# A nanobody against a putative isochorismatase hydrolase

The surface this nanobody covers on its target, a putative isochorismatase hydrolase from Chlamydiia, consists largely of loops and helix segments, with charged side chains scattered among prolines and exposed backbone. All structures and binding effects here are computed, not measured in a laboratory.

Target: MTRFAIDRNKSGLIVVDVQEKLYPKIDRYEELFQSLYKVICGCRVLGLPIVVSEQYPKGLGETLSQLIQLVGEEAIKLTKTTFSALGDEECRQQLLSLPVEQWVVVGIEAHVCVLQTARDLIQEGKEVVVINDAVGSRSIYDFSSAIAECRDMGARVSSTETLLFELLRDSKAPEFKEISKLVQCAQCSC

Starting nanobody: EVQLQASGGGFVQPGGSLRLSCAASGYTLKFPGRGWFRQAPGKEREFVSAIRLSGSEYTYYADSVKGRFTISRDNSKNTVYLQMNSLRAEDTATYYCAPTWGGGPYYSESFENYWGQGTQVTVSS

The two are predicted to dock like this:
Amino acid sequence: MTRFAIDRNKSGLIVVDVQEKLYPKIDRYEELFQSLYKVICGCRVLGLPIVVSEQYPKGLGETLSQLIQLVGEEAIKLTKTTFSALGDEECRQQLLSLPVEQWVVVGIEAHVCVLQTARDLIQEGKEVVVINDAVGSRSIYDFSSAIAECRDMGARVSSTETLLFELLRDSKAPEFKEISKLVQCAQCSC
Amino acid sequence: EVQLQASGGGFVQPGGSLRLSCAASGYTLKFPGRGWFRQAPGKEREFVSAIRLSGSEYTYYADSVKGRFTISRDNSKNTVYLQMNSLRAEDTATYYCAPTWGGGPYYSESFENYWGQGTQVTVSS
């Protein structure tokens, strides 16, 4: 049973495998991009550490250039051939070395790399939030199954706007105006 | 190994000013912020101020120092400054520089591996 609130001082964002050759095949990829933009930008504004993973980038390309611009220079980039980001021992050690207790998980594909990464993080004792409008799959059936399985495994399933306001907590926070403007963006772009 | 060096402390009379510096050596920017904490003998360590290192330049201050202290950064020198004006006896403490997380003044915590020895500030008549 998942009964935790996400806390900006314990949490980090992992962006799973949002790569050039995979992305155009994802169902509703235009709407997915808007959610990814908002989550990444919002987590930057709120000061969360950001990790980006890439599956075999020589074959699948790099993370979308518009999103790389958003994550910033301090973001940790992981390269792997395993589906779970924790399946590669070097990636696992880098993830576990961060003082992150709560992981926000976004990216593709929901039923493969996202699901397996979420499972492994939970097995490592981490609290996990999967952002349902910021993950995607080629098929809605695989997507729907993955979301249900994430909940059954003990992850929270939340949404972009819910996440950002939960992290912010208070409209008196210095970042309130920037977050409020971000969530109201109808067509976000670099 | 990442190290943060705090410097600029000293002895000053009430109402005086000091400027503290926090320089990083070997630091790759892995945390979104940097800030100052202080500890007086027999008291708990308390948050003083923090600043975002990238993106929008957010600054955070404890209520006890707001209006008197100003935090700033020079990213080209990988250095954060704390300008302390109108100093009071209760500002006497060892000041520590540490990376900060989450950007909020109430939730920043330093990790032992990044803390240096700090710099002493003594405010006395």

Numbering is sequential along each chain, with no antibody scheme. Substitutions are always in the binder, and each candidate is compared with the incumbent, the best design so far.

## 1. P105V and S110R

Neither P105 nor S110, both in CDR3, touches the target steadily. The candidate is predicted to bind better and becomes the incumbent. V105 packs on target N9, and R110 hydrogen-bonds to the backbone of target L96 and L98. These additions plausibly outweigh the contacts that binder W101 loses.

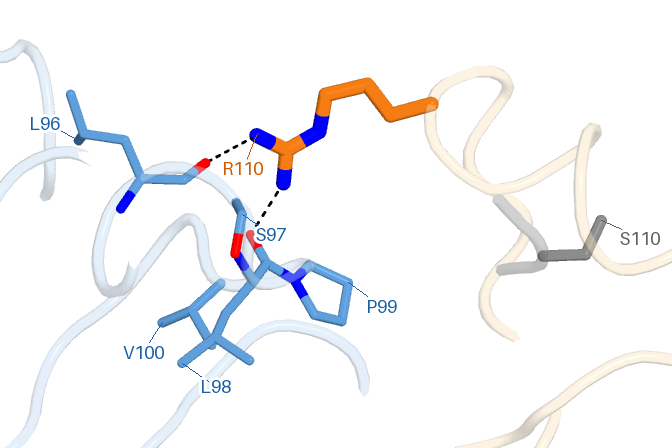
S110R beside target L96 to V100, with the old side chain gray, the new one orange and target residues blue. Throughout, dashed lines are the polar contacts of just the one model drawn; some don't hold up in repeat predictions, and the text doesn't count them.

## 2. S54N and F111L

S54 in CDR2 grazes target R44 and E74, while F111 in CDR3 packs on target P99. Predicted binding is about the same, so the incumbent stays. N54 hydrogen-bonds to E74 without evident benefit, and L111 preserves the proline contact.

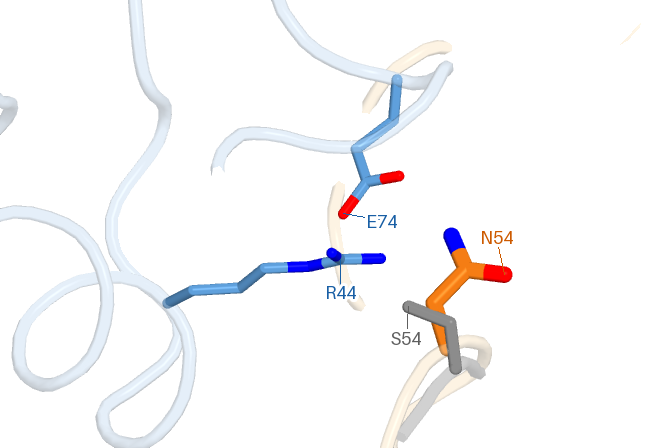
S54N with target R44 and E74.

## 3. K30R and G103N

K30 in CDR1 lies against target E74, and the backbone of G103 in CDR3 hydrogen-bonds to target N9. The modelled interface improves, and both substitutions carry forward. R30 bonds to the backbone of target E73. N103 packs on target R8 and adds a side-chain bond to N9. Either could explain the gain.

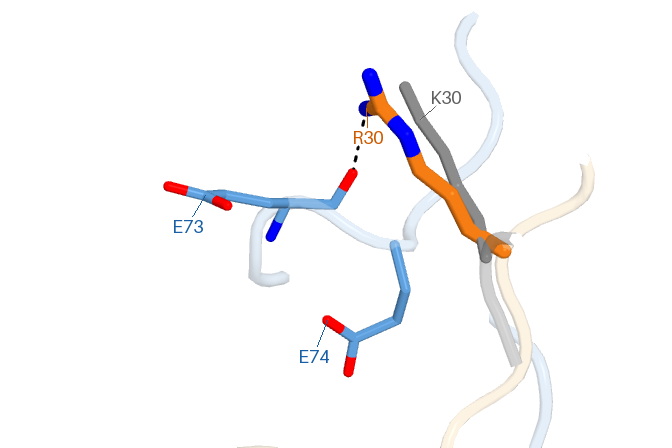
K30R with target E73 and E74.

## 4. G55S, Y58R and Y106F

In CDR2, G55 brushes target R44, while Y58 packs on target V45, P174 and E175 and hydrogen-bonds to E178. Y106 in CDR3 rests on target N9. By the model, this candidate is far less likely to bind, and it finds no reliable pose. Losing the well-connected Y58 is a plausible cause, though the effects cannot be separated.

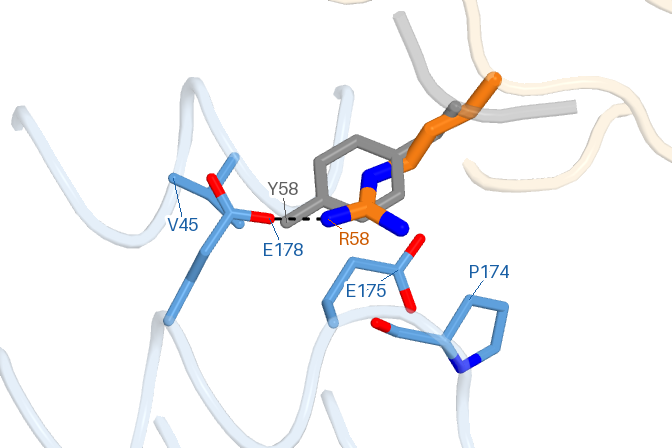
Y58R with target V45, P174, E175 and E178.

## 5. Y58I, N103G and Y106Q

Y58 bridges target V45 and the region around E175, while N103 and Y106 both touch target N9. The predicted effect is negative. I58 retains only V45, and G103 only its backbone bond. A new hydrogen bond from Q106 to N9 apparently cannot compensate.

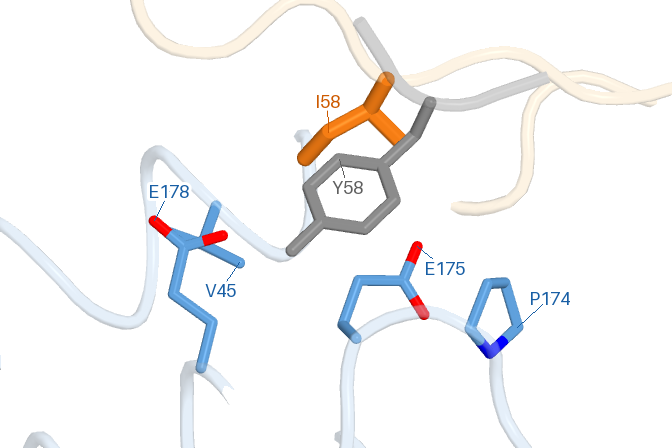
Y58I with target V45, P174, E175 and E178.

## 6. R30Y, Y58E and G102S

R30 contacts target E73 and E74, Y58 bonds to target E178, and G102 in CDR3 pairs backbone to backbone with target G47. The candidate is predicted to bind much worse, and its placement is uncertain. Glutamate at 58 may be repelled by target E175 and E178, and serine may crowd the backbone pairing.

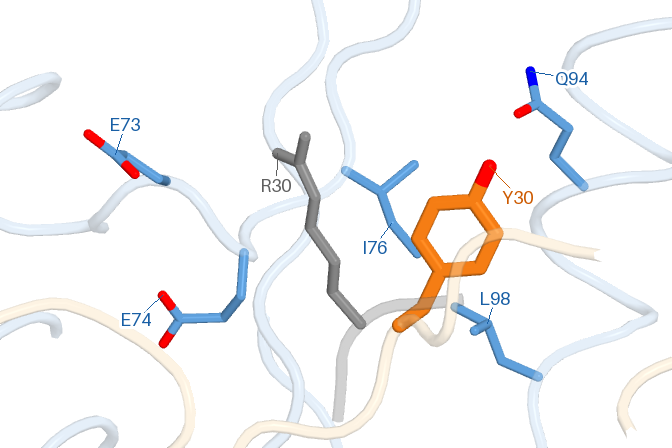
R30Y with target E73, E74, I76, Q94 and L98.

## 7. R30S and G102A

These substitutions replace R30, against target E73 and E74, and G102, against target G47. The modelled interface deteriorates sharply, leaving no dependable pose. Even a methyl group may be too much where two backbones meet, although R30S could contribute.

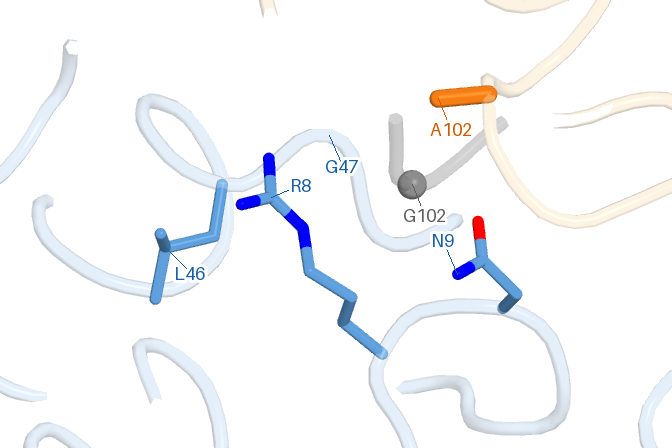
G102A with target R8, N9, L46 and G47.

## 8. N103H and F111I

N103 engages target R8 and N9, and F111 packs on target L98 and P99. The model makes this candidate less likely to bind. H103 keeps the asparagine's contacts, but I111 scarcely reaches P99, and binder R110 loses a bond to the backbone of target S97. The β-branched isoleucine may fit this spot poorly.

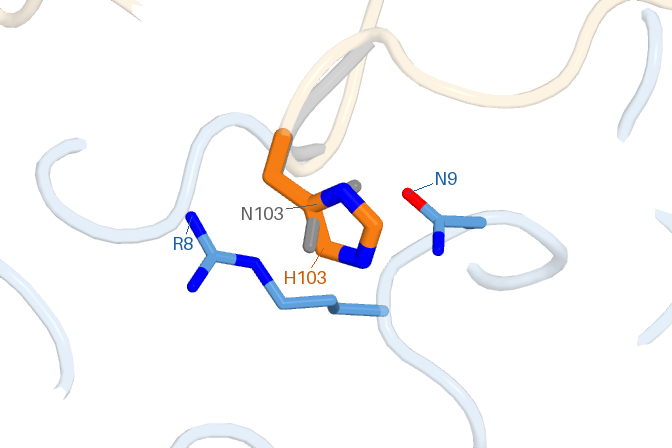
N103H with target R8 and N9.

## 9. W101H and G102L

W101 in CDR3 packs on target N9, P49 and P99 and bonds to the N9 backbone, next to G102 on target G47. The predicted effect is strongly negative, with no trustworthy pose. Histidine offers the prolines less nonpolar surface, and leucine may force the paired backbones apart.

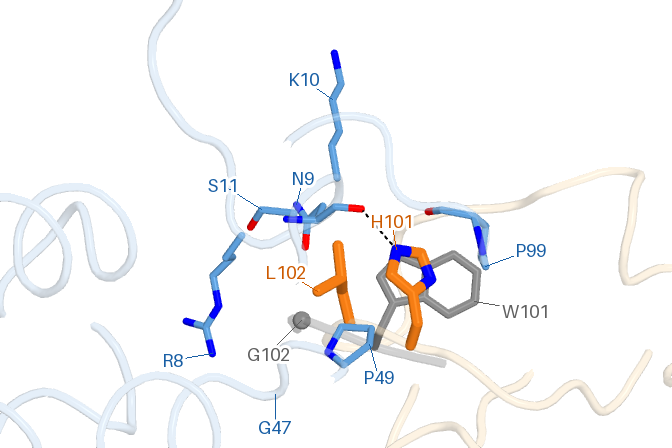
W101H and G102L with target R8 to S11, G47, P49 and P99.

## 10. R52Q, W101F and F111M

R52 in CDR2 bonds to the backbone of target R44 and V45 but sits near the like-charged target R8. W101 covers target N9, P49 and P99, and F111 touches target L98 and P99. This combination is predicted to bind better and becomes the incumbent. Q52 keeps the V45 bond, F101 retains the packing and adds target V100, and M111 stays on P99. Relief of charge repulsion may help, but no substitution is tested alone.

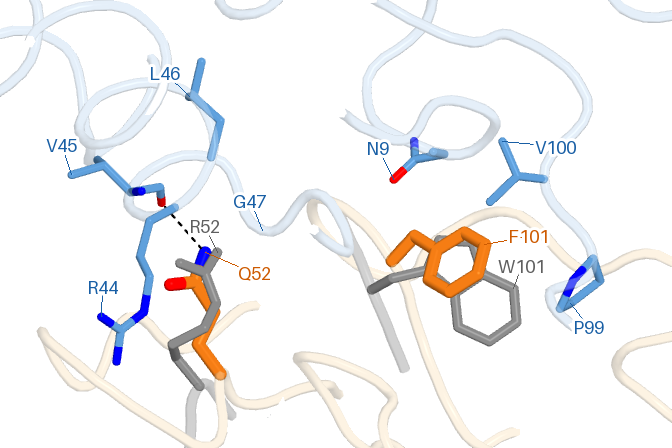
W101F and R52Q with target N9, R44 to G47, P99 and V100.

## 11. F101I and G102Y

F101 lies on target N9, P49, P99 and V100, while G102 bonds to target G47. Binding is much less likely, by the model, and no convincing pose emerges. Losing the flat ring at 101, adding bulk at 102, or both could be responsible.

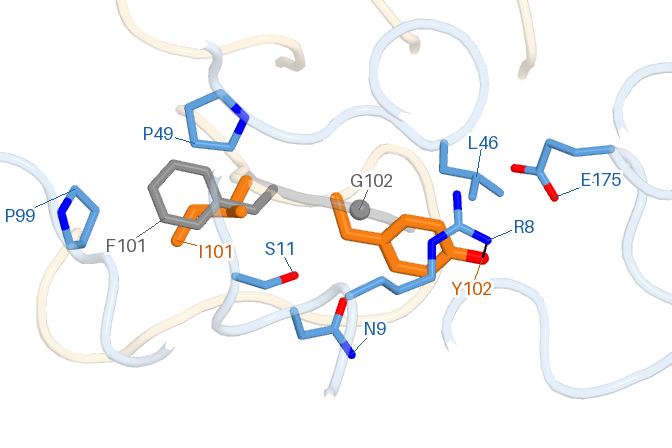
F101I and G102Y with target R8, N9, S11, L46, P49, P99 and E175.

## 12. R30G and Y106R

R30 bonds to the backbone of target E73 and packs on E74. Y106 packs on target N9 and K10 and hydrogen-bonds to target E101. The modelled interface improves, and the candidate takes over as incumbent.

R106 forms a salt bridge with target E101 and bonds to the backbone of N9 and P99, a good match for its charged, donor-rich tip. G30 pairs with the E74 backbone, while binder Y27, L29 and P32 gain packing on E73 or E74. Glycine may let CDR1 settle closer, which also suggests that losing arginine was not the main problem in candidates 6 and 7.

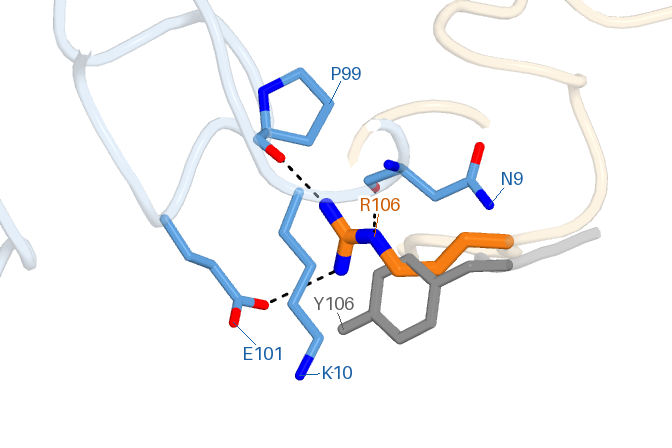
Y106R with target N9, K10, P99 and E101.

## 13. F101Y and G104K

F101 packs on target N9, K10, P49 and P99, and G104 in CDR3 skims N9. The candidate is predicted to bind far worse. Y101 and K104 both add hydrogen bonds, but binder R106 loses its hold on N9, and framework Y60 its packing on target E175. The loop may need glycine's flexibility at 104, or the added hydroxyl may displace it.

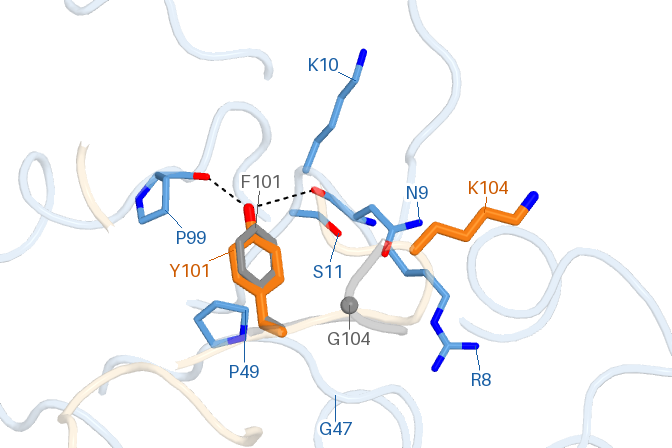
F101Y and G104K with target R8 to S11, G47, P49 and P99.

## 14. G102F and N103S

G102 pairs with target G47, and N103 bonds twice to target N9. The modelled interface deteriorates markedly. F102 packs on N9 but gives up the G47 bond, and S103 hardly touches N9. This fits a need for glycine at 102, though the shorter serine may share the blame.

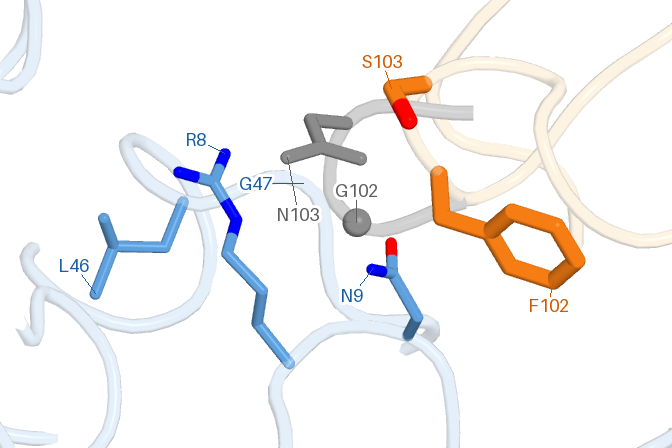
G102F and N103S with target R8, N9, L46 and G47.

## 15. F101W and R110S

F101 covers target N9, K10, P49 and P99, while R110 bonds to the backbone of target L96 and L98. The predicted effect is roughly neutral, and the incumbent remains. W101 regains its bond to the N9 backbone, and S110 has no lasting contact. The changes may offset each other, or both may matter little.

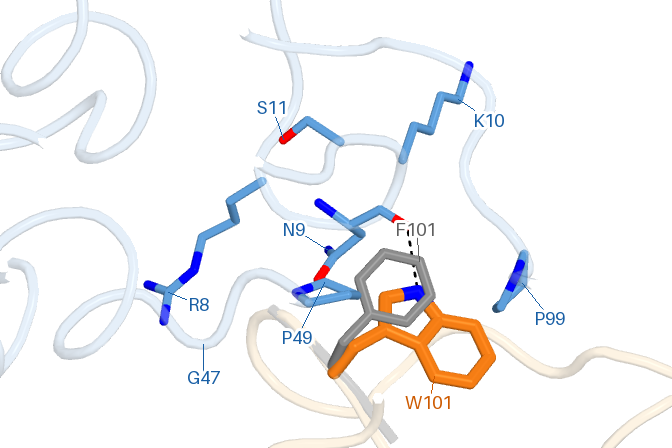
F101W with target R8 to S11, G47, P49 and P99.

## 16. G104S and V105I

G104 and V105 each make only glancing contact with target N9. The predicted effect is strongly negative. S104 still grazes N9 and I105 loses touch, while binder Y27, P32 and F101 shed packing contacts. The local contacts do not explain so large a drop, but a change in loop shape might.

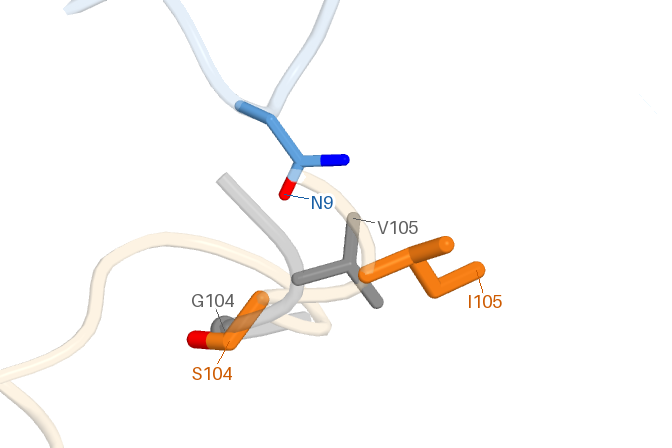
G104S and V105I with target N9.

## What this target wants

Candidate 12 is the best overall and is predicted to bind far better than the start. It carries K30G, R52Q, W101F, G103N, P105V, Y106R, S110R and F111M.

Final nanobody: EVQLQASGGGFVQPGGSLRLSCAASGYTLGFPGRGWFRQAPGKEREFVSAIQLSGSEYTYYADSVKGRFTISRDNSKNTVYLQMNSLRAEDTATYYCAPTFGNGVRYSERMENYWGQGTQVTVSS

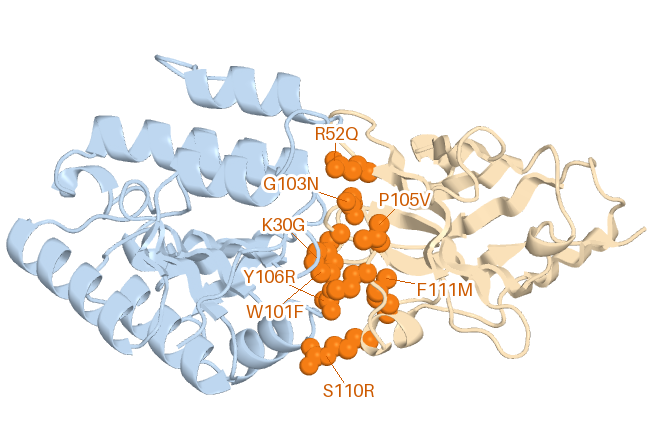
The final complex, with the target pale blue, the binder pale orange and side chains that differ from the start as orange spheres.

The predictions favor a CDR3 with phenylalanine or tryptophan at 101 against target P49 and P99, glycine at 102 pairing with target G47, and asparagine at 103 bonding to target N9. Arginine at 106 complements target E101, while arginine at 110 reaches exposed backbone but may be dispensable. In CDR2, they favor a neutral hydrogen-bonding residue at 52 and tyrosine at 58, spanning target V45 to E178. In CDR1, glycine at 30 suits the backbone of target E74.

The changes to avoid are replacing binder G102, G104 or Y58, since every candidate that does so is predicted to bind worse. Substitutions always came in groups, so these preferences remain inferences.